The starting design is an 84-residue minibinder that lays two helices against a largely helical face of its target, a bacterial DUF6922 domain-containing protein. All structures and binding effects described here are predicted by computation, and none has been measured.

Target sequence: MSNRKVPLPELLRPLFWDTDFDHLRIPDHKQYIIERVLEYGDDEAVRWLWHTFGPSAIADVVRRSRAISPNTANLWALVLSIPREDIRCFSRHFRTTSKSF

Starting binder sequence: MKEERYYKFRGVELLFENGEAVVRVPREHFRAFYLKIQLLAEILGDPSIRVYITEEDDDTVQLGIRSDSDELIVALVEYLGRRR

Predicted complex (target, then binder):
Amino acid sequence: MSNRKVPLPELLRPLFWDTDFDHLRIPDHKQYIIERVLEYGDDEAVRWLWHTFGPSAIADVVRRSRAISPNTANLWALVLSIPREDIRCFSRHFRTTSKSF
Amino acid sequence: MKEERYYKFRGVELLFENGEAVVRVPREHFRAFYLKIQLLAEILGDPSIRVYITEEDDDTVQLGIRSDSDELIVALVEYLGRRR
Repeated sequence: MSNRKVPLPELLRPLFWDTDFDHLRIPDHKQYIIERVLEYGDDEAVRWLWHTFGPSAIADVVRRSRAISPNTANLWALVLSIPREDIRCFSRHFRTTSKSF
Repeated sequence: MKEERYYKFRGVELLFENGEAVVRVPREHFRAFYLKIQLLAEILGDPSIRVYITEEDDDTVQLGIRSDSDELIVALVEYLGRRR
């Protein structure tokens, strides 16, 4: 059995409204899939993400991505215990410190 | 003594008072918020994260959240309140 190209489950289709969902494959589009699920995924999509790739692969994307929003990076960095200095998205101090006014 | 802090992000209100987070969520977004908190507790393996409904009206649900990390709760509210 080949495990080189795996299609995405239908539960993810709503997250990929702007592309040809039926041609997305694991591992070819791994970073893109992780980015989109972290940005927009519901609880079911995120469970699938953790089961499919594991926390290490997801953390690598959070560290390096320029496509996820600062708020998305902040949440998932806390969940994955990633130091702020390791996250590319924060290199210019764009992270909100959540200071109250 | 813990400071009171107030945040509002796209209709979600968060107040920290006496060691608890109180979150008011539009009813239409309540399920997504509640399920996401439960998911995070599961991923973190942290049974001390507890979420309960404290009040409801026609338009909003109020949640109480206990957690060891105020920063995580703020991050979650900011994340969900800024989704488009």

On binder helix 1, L35 rests against target D43, L39 against target D43, V46 and R47, L40 against target W76 and V79, I43 against target W50, and L44 against target V79. Binder K36 and E42 add polar contacts. On helix 2, binder A75, L76 and Y79 gather around target L75, while binder E71 lies against target L78 and forms a salt bridge with target R84. Binder R82 and R83 reach the target from the end of this helix, and Y7 from strand 1.

Each variant makes one substitution in the binder's parent sequence, meaning the best design up to that point, and is compared with that parent.

The first variant, Y7S, replaces the strand 1 tyrosine that lies against target S98. The predicted verdict is a large loss, and the parent is kept. Serine makes no lasting contact with the target and the binder shifts, bringing its L72 against target L78 and drawing its R82 off target N71. A large ring here may help support the binder's fold or position.

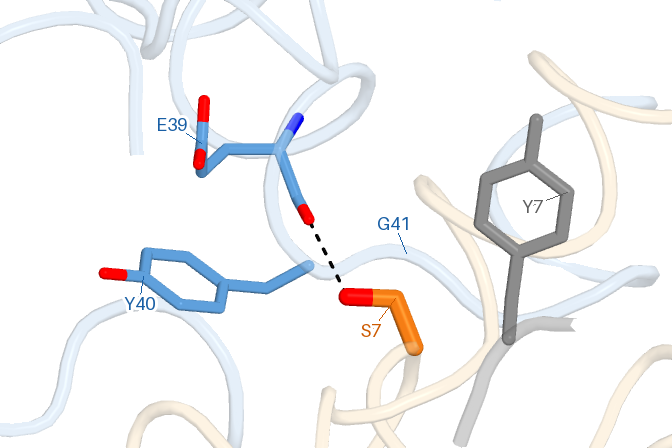
Y7S near target E39, Y40 and G41, with the old binder overlaid on the new pose and, as in all close-ups, the old side chain gray, the new one orange and target residues blue. These views use one predicted model apiece and draw its polar contacts as dashes; the text counts only contacts that most of the models share.

R83S shortens a helix 2 arginine that hydrogen bonds to the backbone of target Y40. Predicted binding holds steady, and the parent stays. Serine does not engage the target, and binder R82 leaves target N71, which gains a backbone hydrogen bond with binder E78. The arginine's bond appears dispensable, perhaps because water can readily replace it.

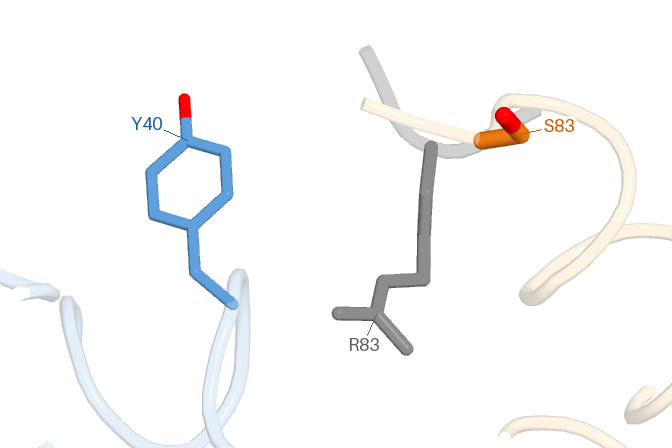
R83S beside target Y40.

I43R puts a long, charged side chain in place of the helix 1 isoleucine that touches target W50. The complex is likely far looser than with the parent sequence, which is retained. No reliable binding pose emerges, so new contacts cannot be described. The neighboring target surface is hydrophobic and plausibly offers arginine neither room nor a partner for its charge.

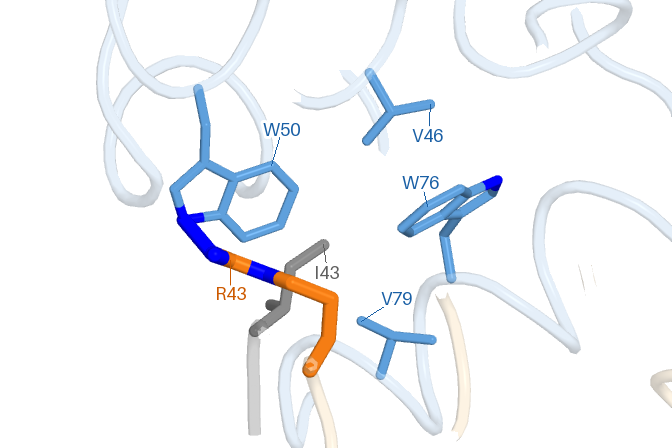
I43R with target V46, W50, W76 and V79.

Y7F removes only the hydroxyl from the tyrosine next to target S98. The predicted verdict is neutral, leaving the parent unchanged. Phenylalanine has no persistent target contact, and binder R82 again leaves target N71. Since Y7S gives up these same contacts and fares much worse, the ring probably matters for a reason that the interface contacts do not reveal.

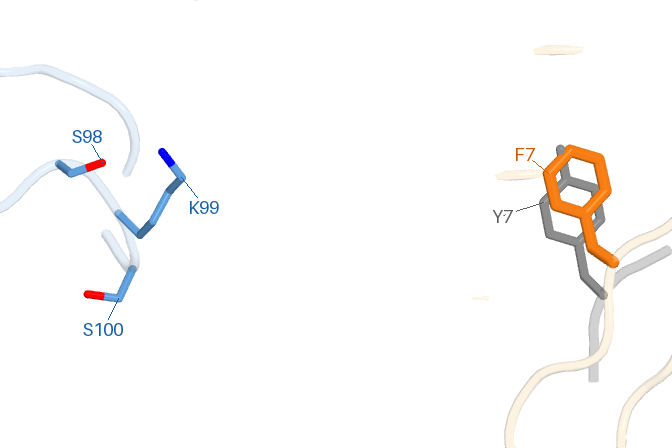
Y7F near target S98, K99 and S100.

L39D introduces a negative charge at the helix 1 leucine that spans target D43, V46 and R47. Predicted binding deteriorates sharply, and the substitution is dropped. The aspartate touches only target D43, setting like charges close together, and binder L35 loses its own contact with that residue. Repulsion probably compounds the loss of leucine's close nonpolar fit.

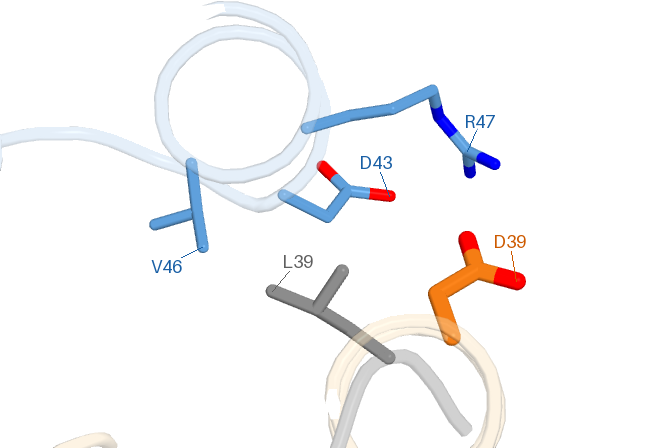
L39D with target D43, V46 and R47.

L39Y exchanges the same leucine, seated on target D43, V46 and R47, for an aromatic residue. The complex is likely much looser than with the parent sequence, so leucine stays. Tyrosine keeps those partners and adds a hydrogen bond to the backbone of target R47, while binder R82 loses target N71. These contacts do not explain the loss, though the rigid ring may fit less well than leucine.

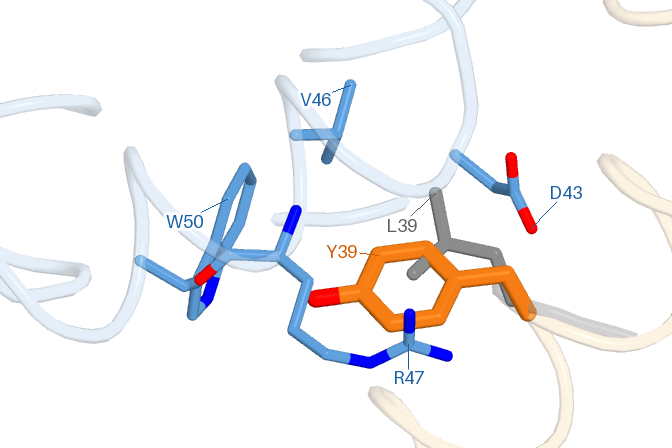
L39Y with target D43, V46, R47 and W50.

E78Q neutralizes a helix 2 glutamate that only grazes target N71 and N74. The predicted verdict is no appreciable change, and the parent is kept. The glutamine makes a backbone hydrogen bond with target N71. Glutamate can do so too, as in the R83S variant, which suggests that the charge here contributes little.

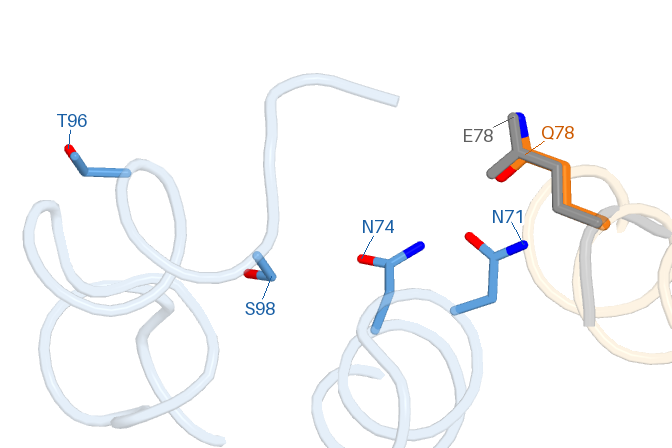
E78Q near target N71, N74, T96 and S98.

E42W replaces the helix 1 glutamate that forms a salt bridge with target R47. Predicted binding improves, and this variant becomes the parent sequence. Tryptophan lies against target R47, W50 and H51, and neighboring binder I43 now also reaches target W76 and V79. An indole can stack against arginine and aromatic side chains, and the surface it covers probably outweighs a solvent-exposed ion pair.

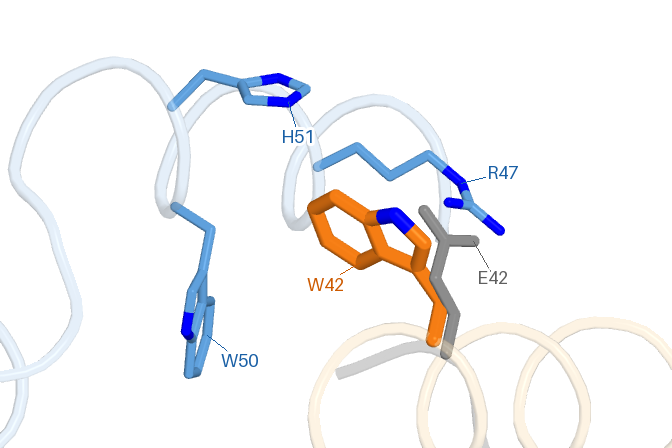
E42W with target R47, W50 and H51.

R83K keeps the positive charge of an arginine that, in this parent, both touches target Y40 and hydrogen bonds to its backbone. The complex is likely no different in strength, and the substitution is not adopted. Lysine forms no stable contact with the target. As with serine, the arginine's interactions seem to be surrendered at little cost.

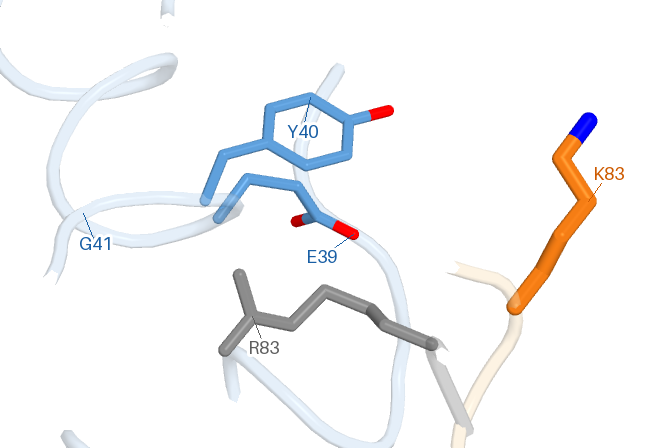
R83K near target E39, Y40 and G41.

Y79E alters the helix 2 tyrosine that rests on target T72 and L75 and hydrogen bonds to the backbones of target L38 and E39. The predicted verdict is a large loss, so the parent stands. Glutamate retains only target L75, and binder I43 loses target V79, although binder R83 gains a bond to the target E39 backbone. A carboxylate lacks the ring's surface and cannot donate to backbone carbonyls, which probably makes it a poor replacement.

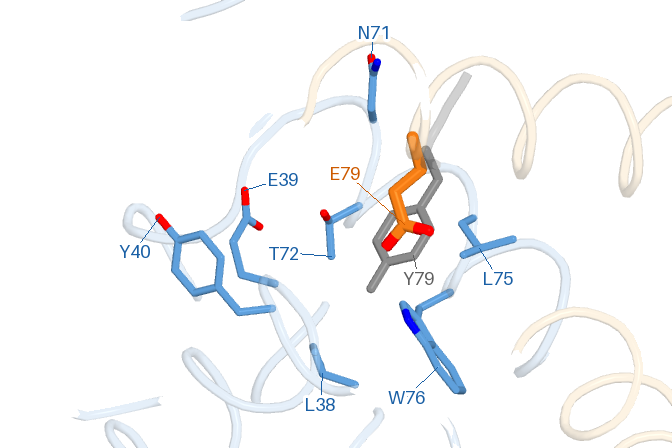
Y79E with target L38, E39, T72, L75 and W76.

I43A trims the isoleucine that now contacts target W50, W76 and V79. Predicted binding falls far below that of the parent sequence, which is retained. Alanine just brushes target V79, and a new contact between binder L72 and target L78 does not compensate. Taken with I43R, this suggests that the site needs filling by a sizeable nonpolar side chain.

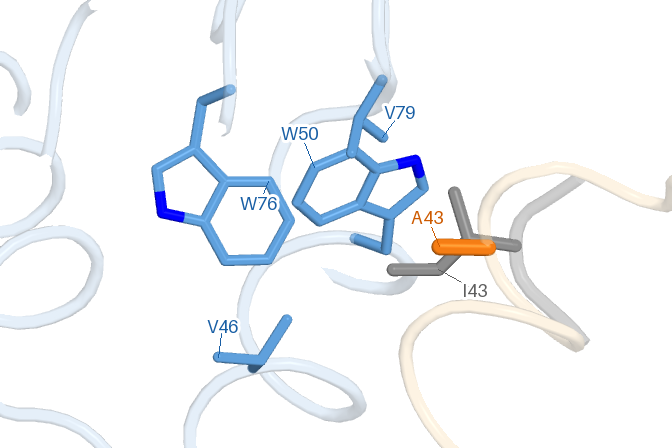
I43A with target V46, W50, W76 and V79.

K36N shortens and neutralizes the helix 1 lysine that hydrogen bonds to the backbone of target G41. The complex is likely tighter than with the parent sequence, and K36N is carried forward alongside E42W. Asparagine makes only glancing contact with target D43, but binder Y79 gains target W76 and binder Y7 gains target F101. The benefit may be indirect, with the shorter side chain letting the binder settle more closely.

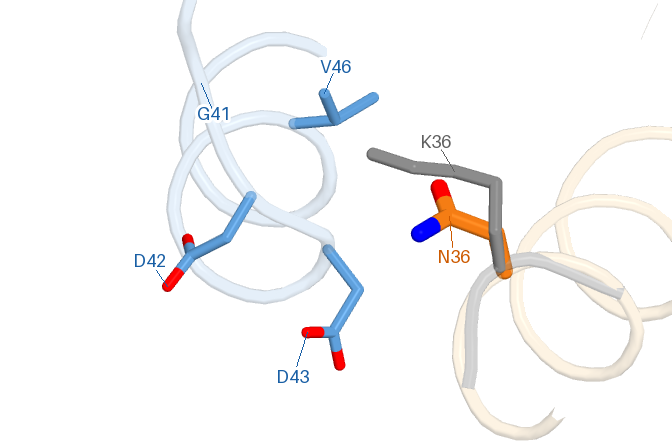
K36N near target G41, D42, D43 and V46.

R82Q replaces the helix 2 arginine that lies against target N71. The predicted verdict is a gain, and the substitution joins the parent sequence. Glutamine hydrogen bonds to target S69 and T72, while binder Y79 adds a contact with target L38 and binder Y7 releases target F101. An amide can both donate and accept hydrogen bonds, and its shorter reach probably suits these hydroxyl-bearing residues.

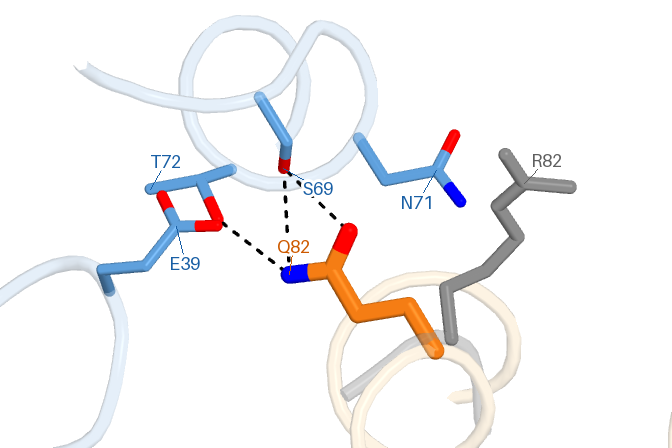
R82Q with target E39, S69, N71 and T72.

Y79R changes a tyrosine that by now touches target L38, T72, L75 and W76, with hydrogen bonds to W76 and the L38 backbone. Predicted binding deteriorates, and the parent is kept. Arginine bonds to the backbones of target L38 and G41 and still touches T72 and L75, but loses W76. Binder Q82 gains bonds to target E39 and N71, while binder R83 and E78 lose theirs to those respective residues. Arginine apparently reproduces some of tyrosine's hydrogen bonding without matching the fit of its ring.

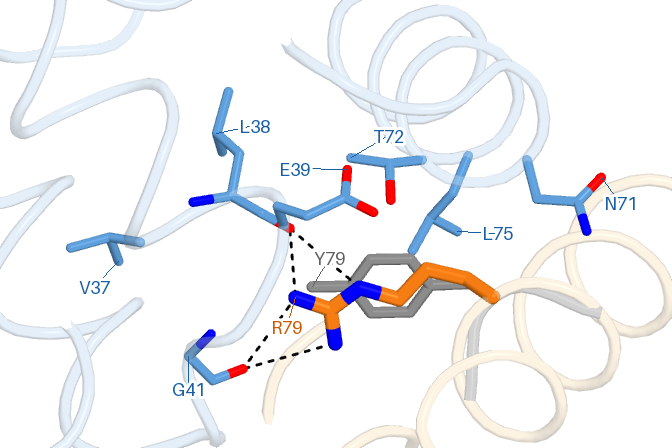
Y79R with target L38, E39, G41, T72 and L75.

L44V shortens the helix 1 leucine that sits against target V79. The complex is likely looser than with the parent sequence, so the substitution is set aside. Valine scarcely reaches target V79. The shorter side chain probably leaves a gap in the hydrophobic contact, and its branching near the backbone is also less favorable in a helix.

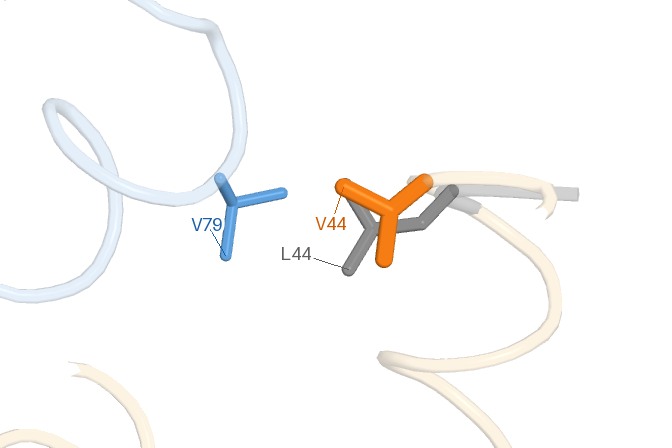
L44V beside target V79.

L39Y is next made in the parent carrying K36N, E42W and R82Q, where the leucine still spans target D43, V46 and R47. The predicted verdict is a large loss, and leucine is retained. Tyrosine touches the same residues, but binder W42 loses target W50 and binder I43 loses target W76 and V79. The bulkier ring may prop helix 1 away from the target, although those contacts were not reported lost with L39Y in the earlier parent.

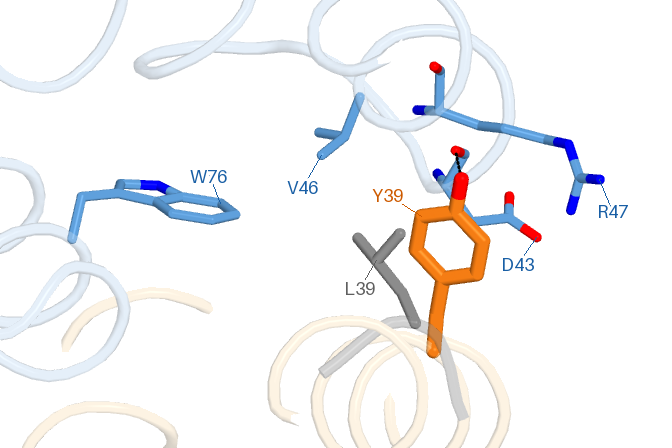
L39Y with target D43, V46, R47 and W76.

R5I places a hydrophobic residue on strand 1, at an arginine with no sustained target contact. Predicted binding weakens relative to the parent sequence, which stays. Isoleucine does not engage the target either, so the contacts leave this result unexplained. An effect on the binder's own structure or overall charge is possible.

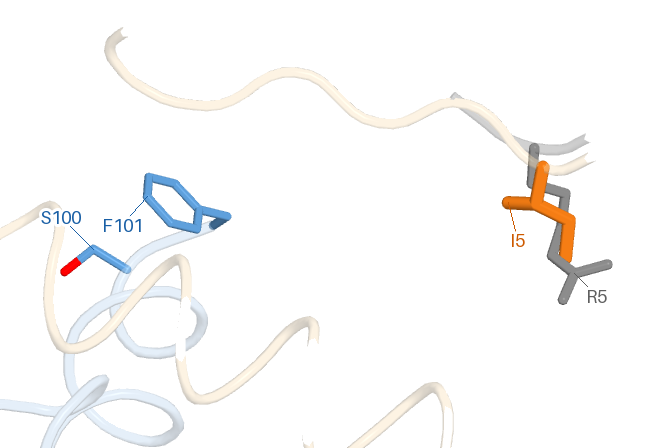
R5I near target S100 and F101.

I43Q puts an uncharged polar residue at the isoleucine contacting target W50, W76 and V79. The complex is likely far looser than with the parent sequence, and isoleucine is kept. Glutamine only skims target R47. Binder L39 loses target R47, binder W42 loses target H51 and binder Y79 loses target L38, while binder L72 gains target L78. With arginine and alanine also predicted to be much weaker, this position seems to require both suitable size and hydrophobicity.

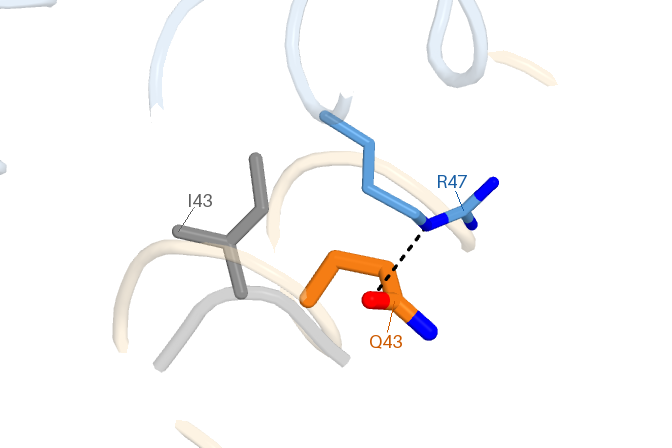
I43Q near target R47, with the old binder overlaid on the new pose.

L72V shortens a helix 2 leucine that makes only light contact with target L75, L78 and V79. The predicted verdict is a large loss, and the parent is unchanged. Valine does not hold any target contact, binder W42 loses target R47 and H51, and binder R83 loses its bond to the target E39 backbone. Such distant effects suggest that the leucine helps position the binder's helices.

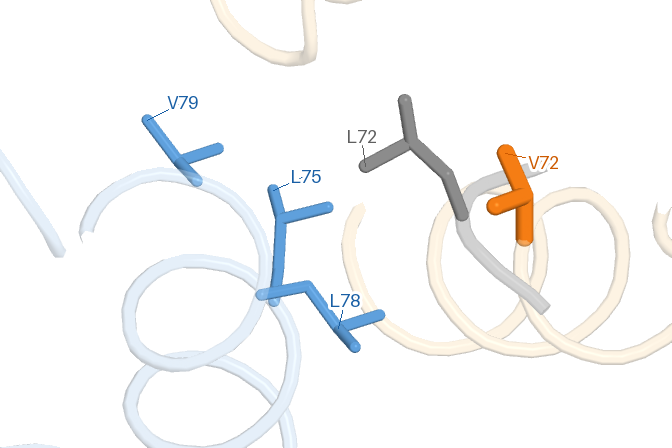
L72V near target L75, L78 and V79.

The best design overall carries K36N, E42W and R82Q. It is predicted to bind far better than the starting design, and its interface is modelled with confidence.

Final binder sequence: MKEERYYKFRGVELLFENGEAVVRVPREHFRAFYLNIQLLAWILGDPSIRVYITEEDDDTVQLGIRSDSDELIVALVEYLGQRR

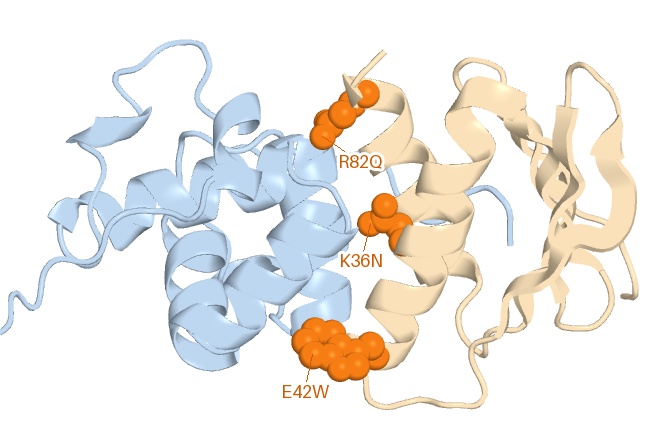
The whole final complex, with the target pale blue, the binder pale orange and the side chains that differ from the start shown as orange spheres.

For this target, the predictions favor a closely fitted hydrophobic face on binder helix 1. Binder position 43 does best with isoleucine against target W50, W76 and V79, position 39 with leucine across target D43, V46 and R47, and position 44 with leucine reaching target V79. Tryptophan at binder position 42 extends this face over target R47, W50 and H51 and is preferred to the salt-bridging glutamate. On helix 2, the predictions favor tyrosine at position 79, combining ring contacts with hydrogen bonds to target L38 and W76, and glutamine at position 82, facing target S69 and T72. They also favor asparagine over lysine at binder position 36. Binder L35, L40, E71, A75 and L76 contact the target throughout the comparison of start and finish, but are never varied.

Binder positions 78 and 83 tolerate the polar replacements tried. Having little direct contact does not make a position free to change, however, since the predictions favor keeping R5, L72 and an aromatic ring at position 7 of the binder. They disfavor a small, polar or charged residue at binder position 43, an acid or a bulky ring at 39, a charged replacement for the tyrosine at 79, and shortening the leucine at 44 or 72 to valine.